# Designing an antibody Fv against HxlR

The target is the HTH-type transcriptional activator HxlR.

Target sequence: MRVCSEGFDEAFIDENRDMYAISFTQYILSGRWKHFILWYLREGPRRYSDIKKYLGGLSQGSLTKQLRELEQDGVIQREVYPEVPPRVEYSLTDRGKKLLPILEKMEAFGREYGG

Starting heavy (HC) and light (LC) variable domains, each numbered sequentially: VH: EVQLVQSGAEVKKPGASVKVSCKASGYTDDDDDYYWVRQAPGQGLEWIGEIDAKTGNTNFNEKFKSRATLTVDTSTSTAYLELSSLRSEDTAVYYCARDGDEIYWGQGTLVTVSS VL: DIQMTQSPSSLSASVGDRVTITCKASQNIDEDLAWFQQKPGKAPKGLIYSADYLDSGVPSRFSGSGSGTDFTLTISSLQPEDFATYYCQQDKYLPYTFGQGTKVEIK

Backbone model:
């Protein structure tokens, strides 16, 4: 679990508990790639190479980091099939699926106000 | 541990060609991008090029582009590097690797070019 | 091509020492830098991807930092099995290029 509270004292966190919960969710979605990955996985399991090609400009090392962080946060799961070398698929967990309505609201806002 | 099995050591004369194989168990589908790296004795690593097993598309280090050919035989799950017009400077251990959420390496193939 | 320059080329250290290896890129590569460990006669093994992300199964004494052009690999408490040569590699721009390597020897 990654920590997003650095720089805040306990009194500030206690007084702003609702905003800290929002910050936790925002931290899971941090960066420019994770929402694209989560959205792409809404349609079902995907291979590593499918995700990489979908994202286009992301290096292998960067994609691996993004996927490992999402897995560590419990929002995607990695399934390894026993081949040599192994075949790997990614999918949303139950927790990850609960982020989809949040992404849909972000999309609705963007369509209305972003242009 | 070794996840990809490469062909055995080769001894070649200057001007000849060499073809190194790299066999995976299982299948070489849309998740298997292969790349090749070499290491001259006592030297560092040098990236040669890569091939997308699904499409056959390649990218090369320009140093090798005129002399190197990368192919994949999906029916046998085997990637190939062919290097032509060999020189003594091409003496090296040649490694294949499979690009993915983890990188899997072959054991290396020593190619010796001597007159 | 992006040149990757490692420092030092070699070092000797005792078990338990903190070891620091640096890697400089000739232009900005953001965080697209990997670190590899290689033991004699073996293929390279990935340690760190995206500058600071530790690969699975890699001991927590390994860490990476940096962005842009300056990067560091740190071994917080050197162990006998860490005797190896370490390479950085940028994977932002083709051709992907490696540093010249840093040989770590245990006293």
């Amino acid at each position: 679990m990654r920590v997003c509270s650095e720089g805040f004292d306990e009194a500030f966190i206690d007084e702003n508990r609702d905003m800290y919960a929002i910050s936790f969710t925002q931290y899971i979605l941090s960066g420019r790639w994770k929402h694209f990955i989560l959205w792409y996985l809404r349609e079902g399991p995907r291979r590593y190479s499918d995700i990489k090609k979908y994202l286009g400009g992301l290096s292998q090392g960067s994609l691996t980091k993004q996927l490992r962080e999402l897995e560590q946060d419990g929002v995607i799961q990695r399934e390894v099939y026993p081949e040599v070398p192994p075949r790997v698929e990614y999918s949303l967990t139950d927790r990850g699926k609960k982020l989809l309505p949040i992404l849909e609201k972000m999309e609705a806002f963007g369509r209305e106000y972003g242009g | 541990e070794v996840q990809l099995v490469q062909s055995g050591a080769e001894v070649k004369k200057p001007g000849a060609s060499v073809k190194v194989s790299c066999k995976a168990s299982g299948y070489t589908d849309d998740d298997d991008d292969y790349y090749w790296v070499r290491q001259a004795p006592g030297q560092g690593l040098e990236w040669i090029g890569e091939i997308d097993a699904k499409t056959g598309n390649t990218n090369f280090n320009e140093k090798f582009k005129s002399r190197a050919t990368l192919t994949v035989d999906t029916s046998t799950s085997t990637a190939y590097l062919e290097l032509s017009s060999l020189r003594s400077e091409d003496t090296a251990v040649y490694y294949c690797a499979r690009d993915g959420d983890e990188i899997y390496w072959g054991q290396g193939t020593l190619v010796t070019v001597s007159s | 091509d992006i040149q990757m320059t490692q420092s030092p080329s070699s070092l000797s250290a005792s078990v338990g020492d903190r070891v620091t290896i640096t890697c400089k890129a000739s232009q900005n590569i953001d965080e697209d830098l990997a670190w590899f460990q290689q033991k004699p006669g073996k293929a390279p093994k990935g340690l760190i991807y995206s500058a600071d992300y530790l690969d699975s199964g890699v001991p927590s004494r390994f860490s990476g930092s940096g962005s842009g052009t300056d990067f560091t690999l740190t071994i917080s408490s050197l162990q006998p099995e860490d005797f190896a040569t370490y390479y950085c590699q940028q994977d932002k721009y083709l051709p992907y290029t490696f540093g010249q390597g840093t040989k770590v020897e245990i006293k």

All structures and effects on binding described here come from computed models of the complex, with nothing measured.

## The start of CDR-H1

Q: What does the replacement HC Y27H do in CDR-H1?

A: Predicted affinity hardly moves. The tyrosine hydrogen-bonds to target R47 and rests against target R47, E83 and R87, whereas the smaller histidine lies against target P86. HC D31 gains a hydrogen bond to target S49, which may compensate. The starting design remains the running best.

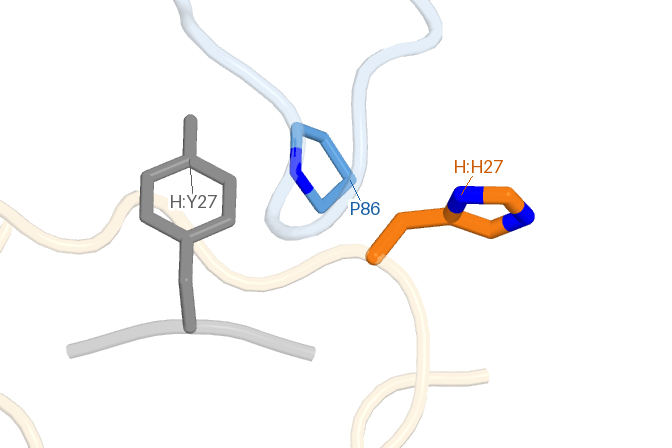
HC Y27H beside target P86, with the old binder overlaid on the new pose, the old side chain gray, the new one orange and the target blue. Throughout, dashed lines are the polar contacts of just the one model drawn; the description keeps to bonds found in a majority of the models.

Q: And if the ring gives way to an acid, in HC Y27D?

A: This too is predicted to be tolerated, without advantage. Aspartate holds no lasting contact with the target, while HC T28 now meets target E83 and HC D31 again bonds to target S49. The tyrosine's contacts seem dispensable, though it stays in the running best.

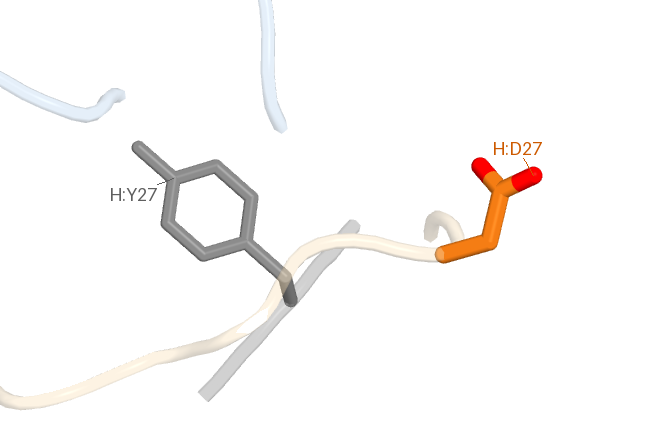
HC Y27D, with the old binder overlaid on the new pose and no target residue near enough to draw.

## Around CDR-L2

Q: How does LC Y49M fare, in the framework just before CDR-L2?

A: Predicted affinity rises. Tyrosine lies against target G61, and methionine reaches both G61 and T64. Glycine leaves a helix surface exposed, and a flexible nonpolar chain plausibly fits along it better than a rigid ring. This variant becomes the running best.

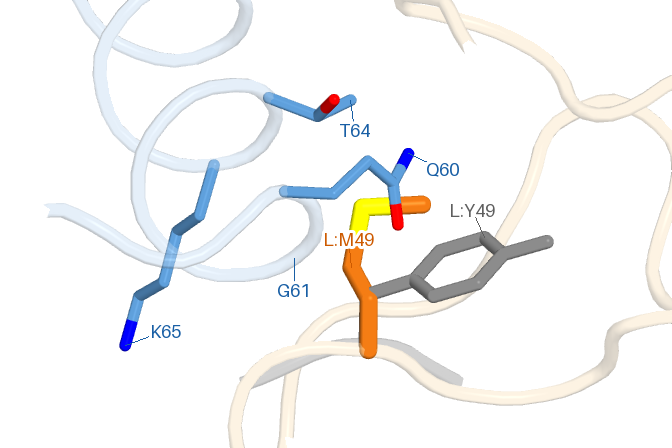
LC Y49M with target Q60, G61, T64 and K65.

Q: What follows from removing a hydroxyl in CDR-L2, with LC Y53F?

A: The calculation shows no clear preference. Either ring rests against target K65 and R68, whose long side chains offer nonpolar surface as well as charge. The hydroxyl appears to add little, and the replacement is not kept.

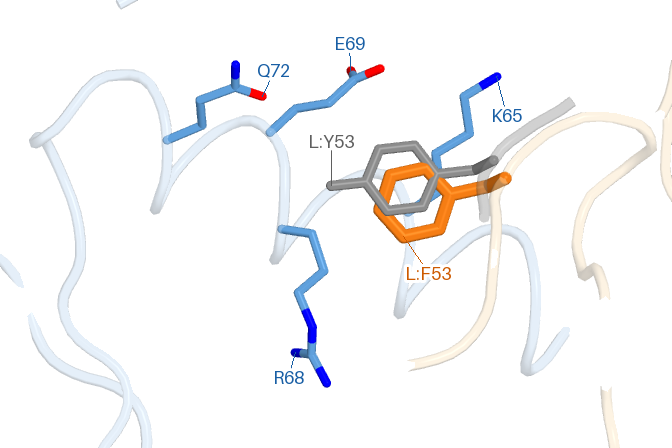
LC Y53F with target K65, R68, E69 and Q72.

## The acidic stretches of CDR-H1 and CDR-H3

Q: What happens when both loops change, in HC D31G/D99E?

A: The pair is expected to enhance affinity. HC 31 gives up its salt bridge to target R47, and the glycine hydrogen-bonds to target S49 through its backbone. HC E99 keeps the aspartate's salt bridge to target K52 and its contact with Q60, while HC D33 gains a bridge to target K53.

Glycine may let this very acidic loop settle differently, but neither replacement can be credited alone. Both join the running best.

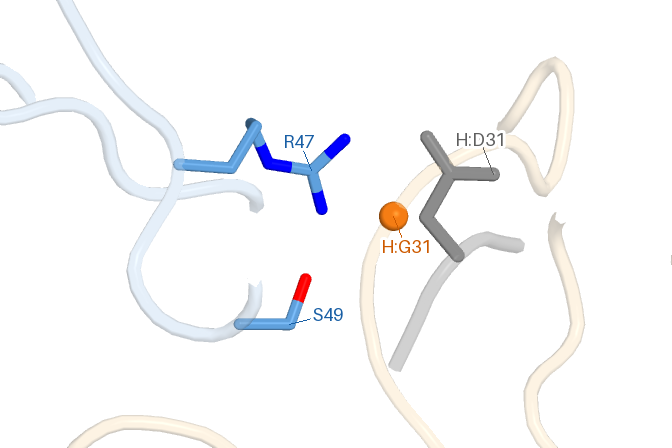
HC D31G with target R47 and S49.

Q: What about the next position in CDR-H1, with HC D32Y?

A: Predicted affinity falls. The aspartate forms a salt bridge with target R47, whereas tyrosine only grazes target V88. The backbone hydrogen bond between HC S25 and target V84 also disappears. A charge pair has probably been traded for a ring with little to rest on, and HC D32 stays.

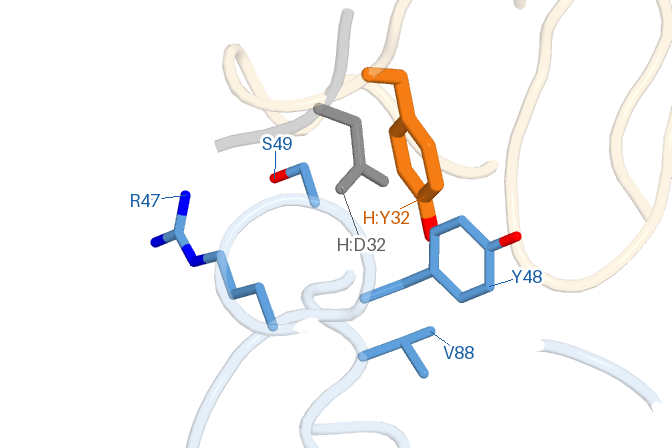
HC D32Y with target R47, Y48, S49 and V88.

Q: How much does an extra methylene matter in CDR-H3, with HC D101E?

A: The predicted effect is positive. Both acids form salt bridges with target R68 and R78, hydrogen-bond to target Y90 and lie against target Y48. With glutamate, the backbone bonds to target Q60 as well as T64, although packing against T64 and Y90 recedes.

Elsewhere, HC T28 and D29 gain hydrogen bonds to target R47 and Y48 respectively, and the HC framework loses contacts with target V84 and P85. The longer side chain may hold the arginines while letting the loops sit more comfortably. This variant is now the running best.

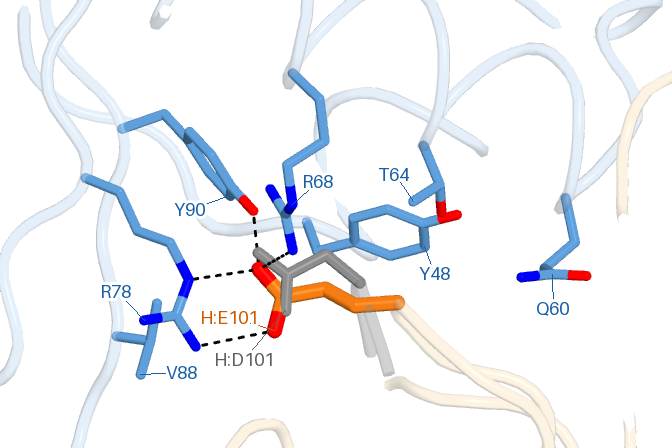
HC D101E with target Y48, Q60, T64, R68, R78, V88 and Y90.

Q: Suppose that charge is reversed, with HC E101R?

A: The reversal is predicted to be damaging. Arginine keeps the hydrogen bonds to target Q60, T64 and Y90 and finds a salt bridge with target E71. However, it places positive charge beside target R68 and R78, where glutamate is attracted. Repulsion likely outweighs the new bridge, and the glutamate stays.

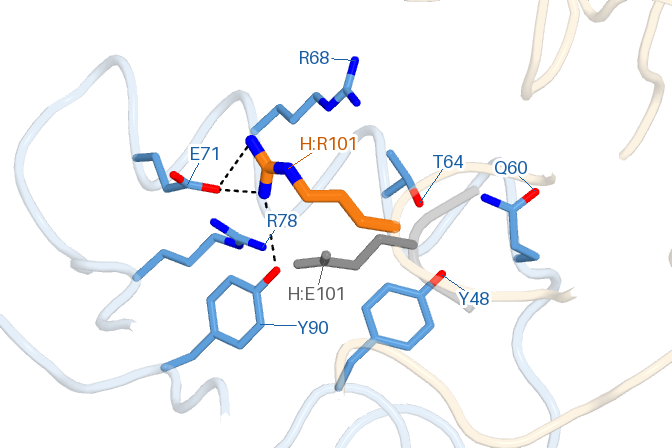
HC E101R with target Y48, Q60, T64, R68, E71, R78 and Y90.

## CDR-H2 and CDR-H3

Q: What comes of removing a CDR-H2 side chain, with HC D52G?

A: Predicted affinity is about level. The salt bridge to target K53 vanishes, and glycine supplies no stable contact in its place. Such a bridge may be worth little if water can solvate both charges instead. The running best is unchanged.

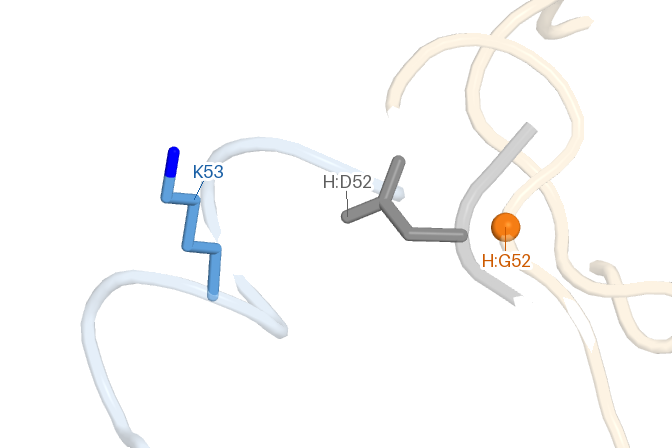
HC D52G with target K53.

Q: How does an aromatic side chain do in CDR-H3, with HC E101F?

A: It is disfavored by the calculation. Phenylalanine packs widely, against target Y48, T64, L67, R68, R78 and Y90, but forfeits the salt bridges and the hydrogen bond to Y90. CDR-H1 also loses hydrogen bonds to target Y48 and S49. Taken with the arginine variant, this suggests that the site needs negative charge more than bulk, and HC E101 is retained.

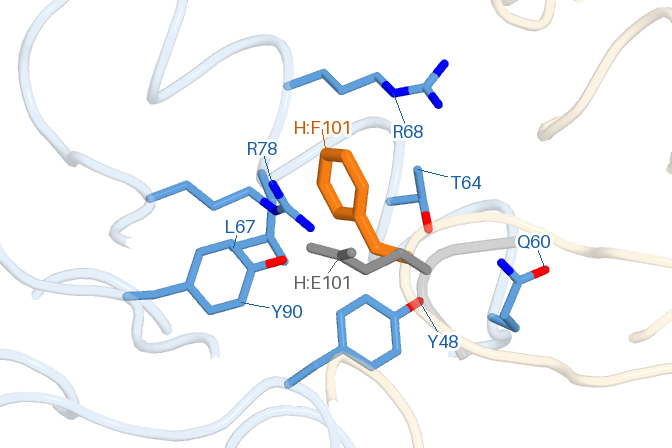
HC E101F with target Y48, Q60, T64, L67, R68, R78 and Y90.

## The heavy-chain loops and their light-chain neighbors

Q: What is the effect of HC D29F/LC D91A, in CDR-H1 and CDR-L3?

A: Predicted affinity falls sharply. HC D29 hydrogen-bonds to the backbone of target Y48 and S49 and to the S49 side chain, while phenylalanine finds no lasting contact. LC 91 only brushes the target near S59, before and after. Losing the HC D29 bonds is the likelier cause, although the pair prevents a firm assignment. Neither replacement is kept.

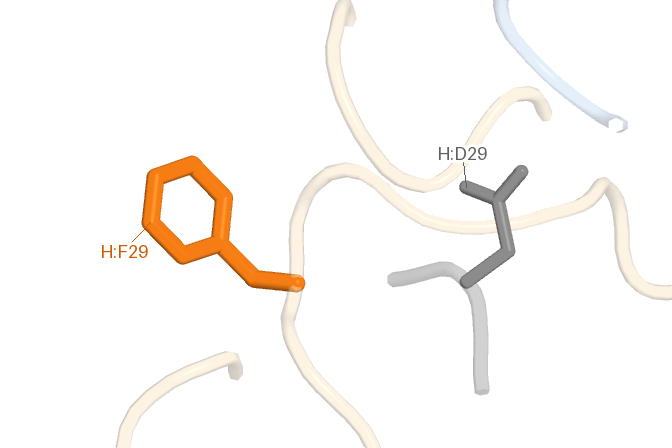
HC D29F, with the old binder overlaid on the new pose and no target residue within drawing range.

Q: Where does HC D30G/LC S50P lead, in CDR-H1 and CDR-L2?

A: This variant is expected to reduce affinity greatly. HC 30 exchanges its salt bridge to target R47 for a backbone hydrogen bond with target S49, and HC T28 and D29 lose their bonds to target R47 and Y48. Proline at LC 50 keeps the serine's contact with target K65 and adds G61.

Glycine loosens a backbone and proline constrains it, so either could disturb its loop. The running best stands.

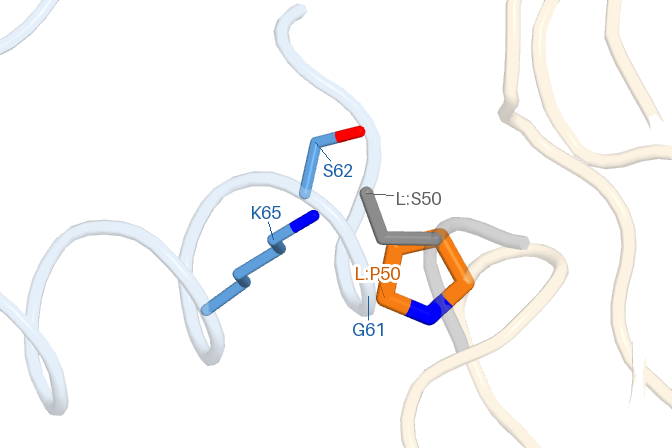
LC S50P with target G61, S62 and K65.

Q: What if an acid returns to CDR-H1, with HC G31E?

A: The predicted effect is neutral. Glutamate keeps the backbone hydrogen bond that glycine now makes to target K53 and adds a salt bridge to target R47, but it also approaches the negative charge of target D50. Attraction and repulsion may cancel, and the glycine is carried on.

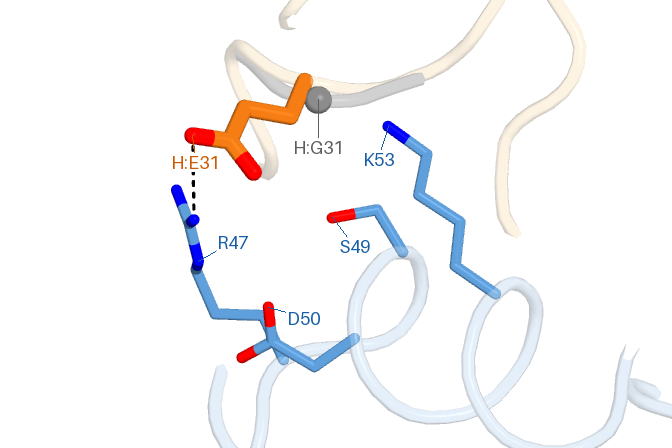
HC G31E with target R47, S49, D50 and K53.

Q: How do larger side chains fare in CDR-H3 and CDR-L3, with HC G100I/LC D91Y?

A: The calculation disfavors them. The backbone of HC G100 hydrogen-bonds to target Y48 and Q60, whereas isoleucine has no persistent contact. Tyrosine at LC 91 settles against target Q60, which the aspartate only skims. A branched side chain may block the close approach that glycine allows, though the tyrosine could share the blame. Both are dropped.

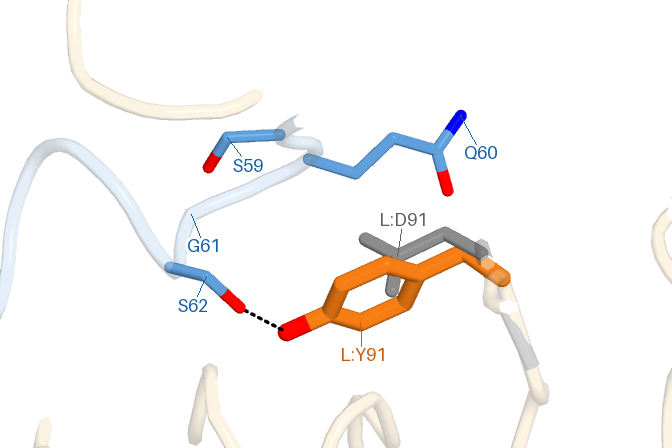
LC D91Y with target S59, Q60, G61 and S62.

Q: What happens when acids become neutral in CDR-H1 and CDR-H3, with HC D30N/E99M?

A: The predicted effect is negative. Asparagine loses the salt bridge to target R47, instead meeting target Y48 and bonding to S49 through its backbone. HC D29 switches from the backbone of those residues to a bridge with target R47. HC E99, which by now only packs against target Q60, becomes a methionine that scarcely reaches it. Lost charge or the rearranged loop could be responsible, and the running best keeps both acids.

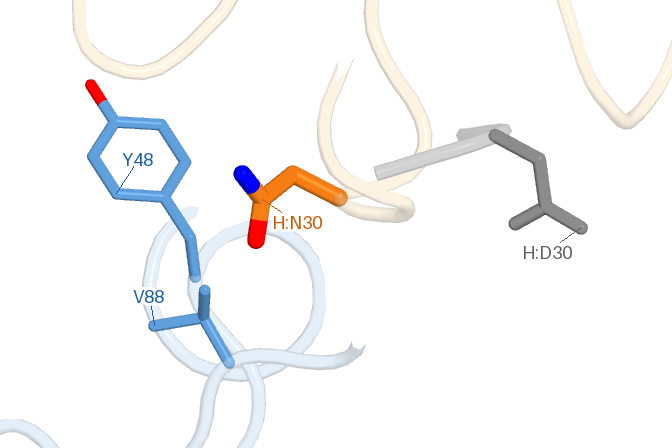
HC D30N with target Y48 and V88, the old binder overlaid on the new pose.

Q: And arginines in CDR-H1 and CDR-L1, with HC Y27R/LC D32R?

A: Predicted affinity falls steeply. HC Y27, by now only grazing target P85 and P86, becomes an arginine that lies against target V80, P86 and V88 but near the positive R78. LC 32 trades its hydrogen bond to target S59 for one to the backbone of target G57. The bridge from HC D30 to target R47 also goes.

Added positive charge probably suits this basic surface poorly, though the separate effects are unknown. Neither arginine is kept.

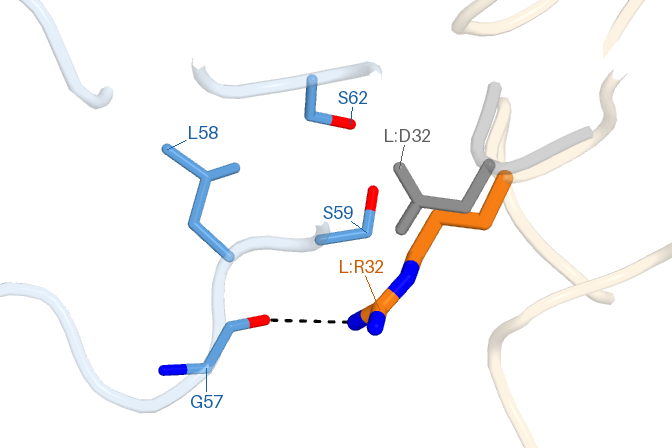
LC D32R with target G57, L58, S59 and S62.

## What the HxlR surface asks of a binder

The best design overall carries HC D31G/D99E/D101E and LC Y49M. Its predicted affinity is far above that of the start, and its interface is modelled with confidence.

Its sequence: VH: EVQLVQSGAEVKKPGASVKVSCKASGYTDDGDDYYWVRQAPGQGLEWIGEIDAKTGNTNFNEKFKSRATLTVDTSTSTAYLELSSLRSEDTAVYYCAREGEEIYWGQGTLVTVSS VL: DIQMTQSPSSLSASVGDRVTITCKASQNIDEDLAWFQQKPGKAPKGLIMSADYLDSGVPSRFSGSGSGTDFTLTISSLQPEDFATYYCQQDKYLPYTFGQGTKVEIK

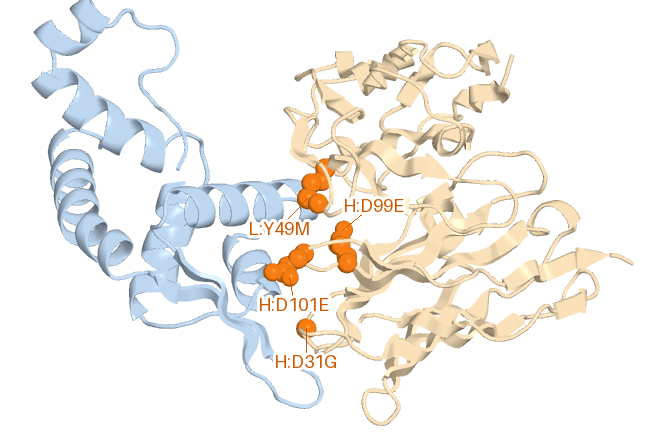
The whole final complex, with the target pale blue, the binder pale orange and side chains that differ from the start as orange spheres.

The predictions most clearly favor an acid at HC 101, glutamate over aspartate, pairing with target R68 and R78 and bonding to Y90. They also favor methionine over tyrosine at LC 49, along target G61 and T64, and aspartate over tyrosine at HC 32.

Evidence from paired replacements is less certain. It supports HC D29 against target Y48 and S49, HC D30 opposite target R47, glycine at HC 100 for close backbone bonding, and HC G31 together with E99. It also argues for leaving LC D32, S50 and D91 alone.

There is latitude elsewhere: the models tolerate histidine or aspartate at HC 27, glutamate at HC 31, glycine at HC 52 and phenylalanine at LC 53. What they disfavor is positive charge near the target's arginines, and aromatic bulk in place of acids that hold the loops against this basic surface.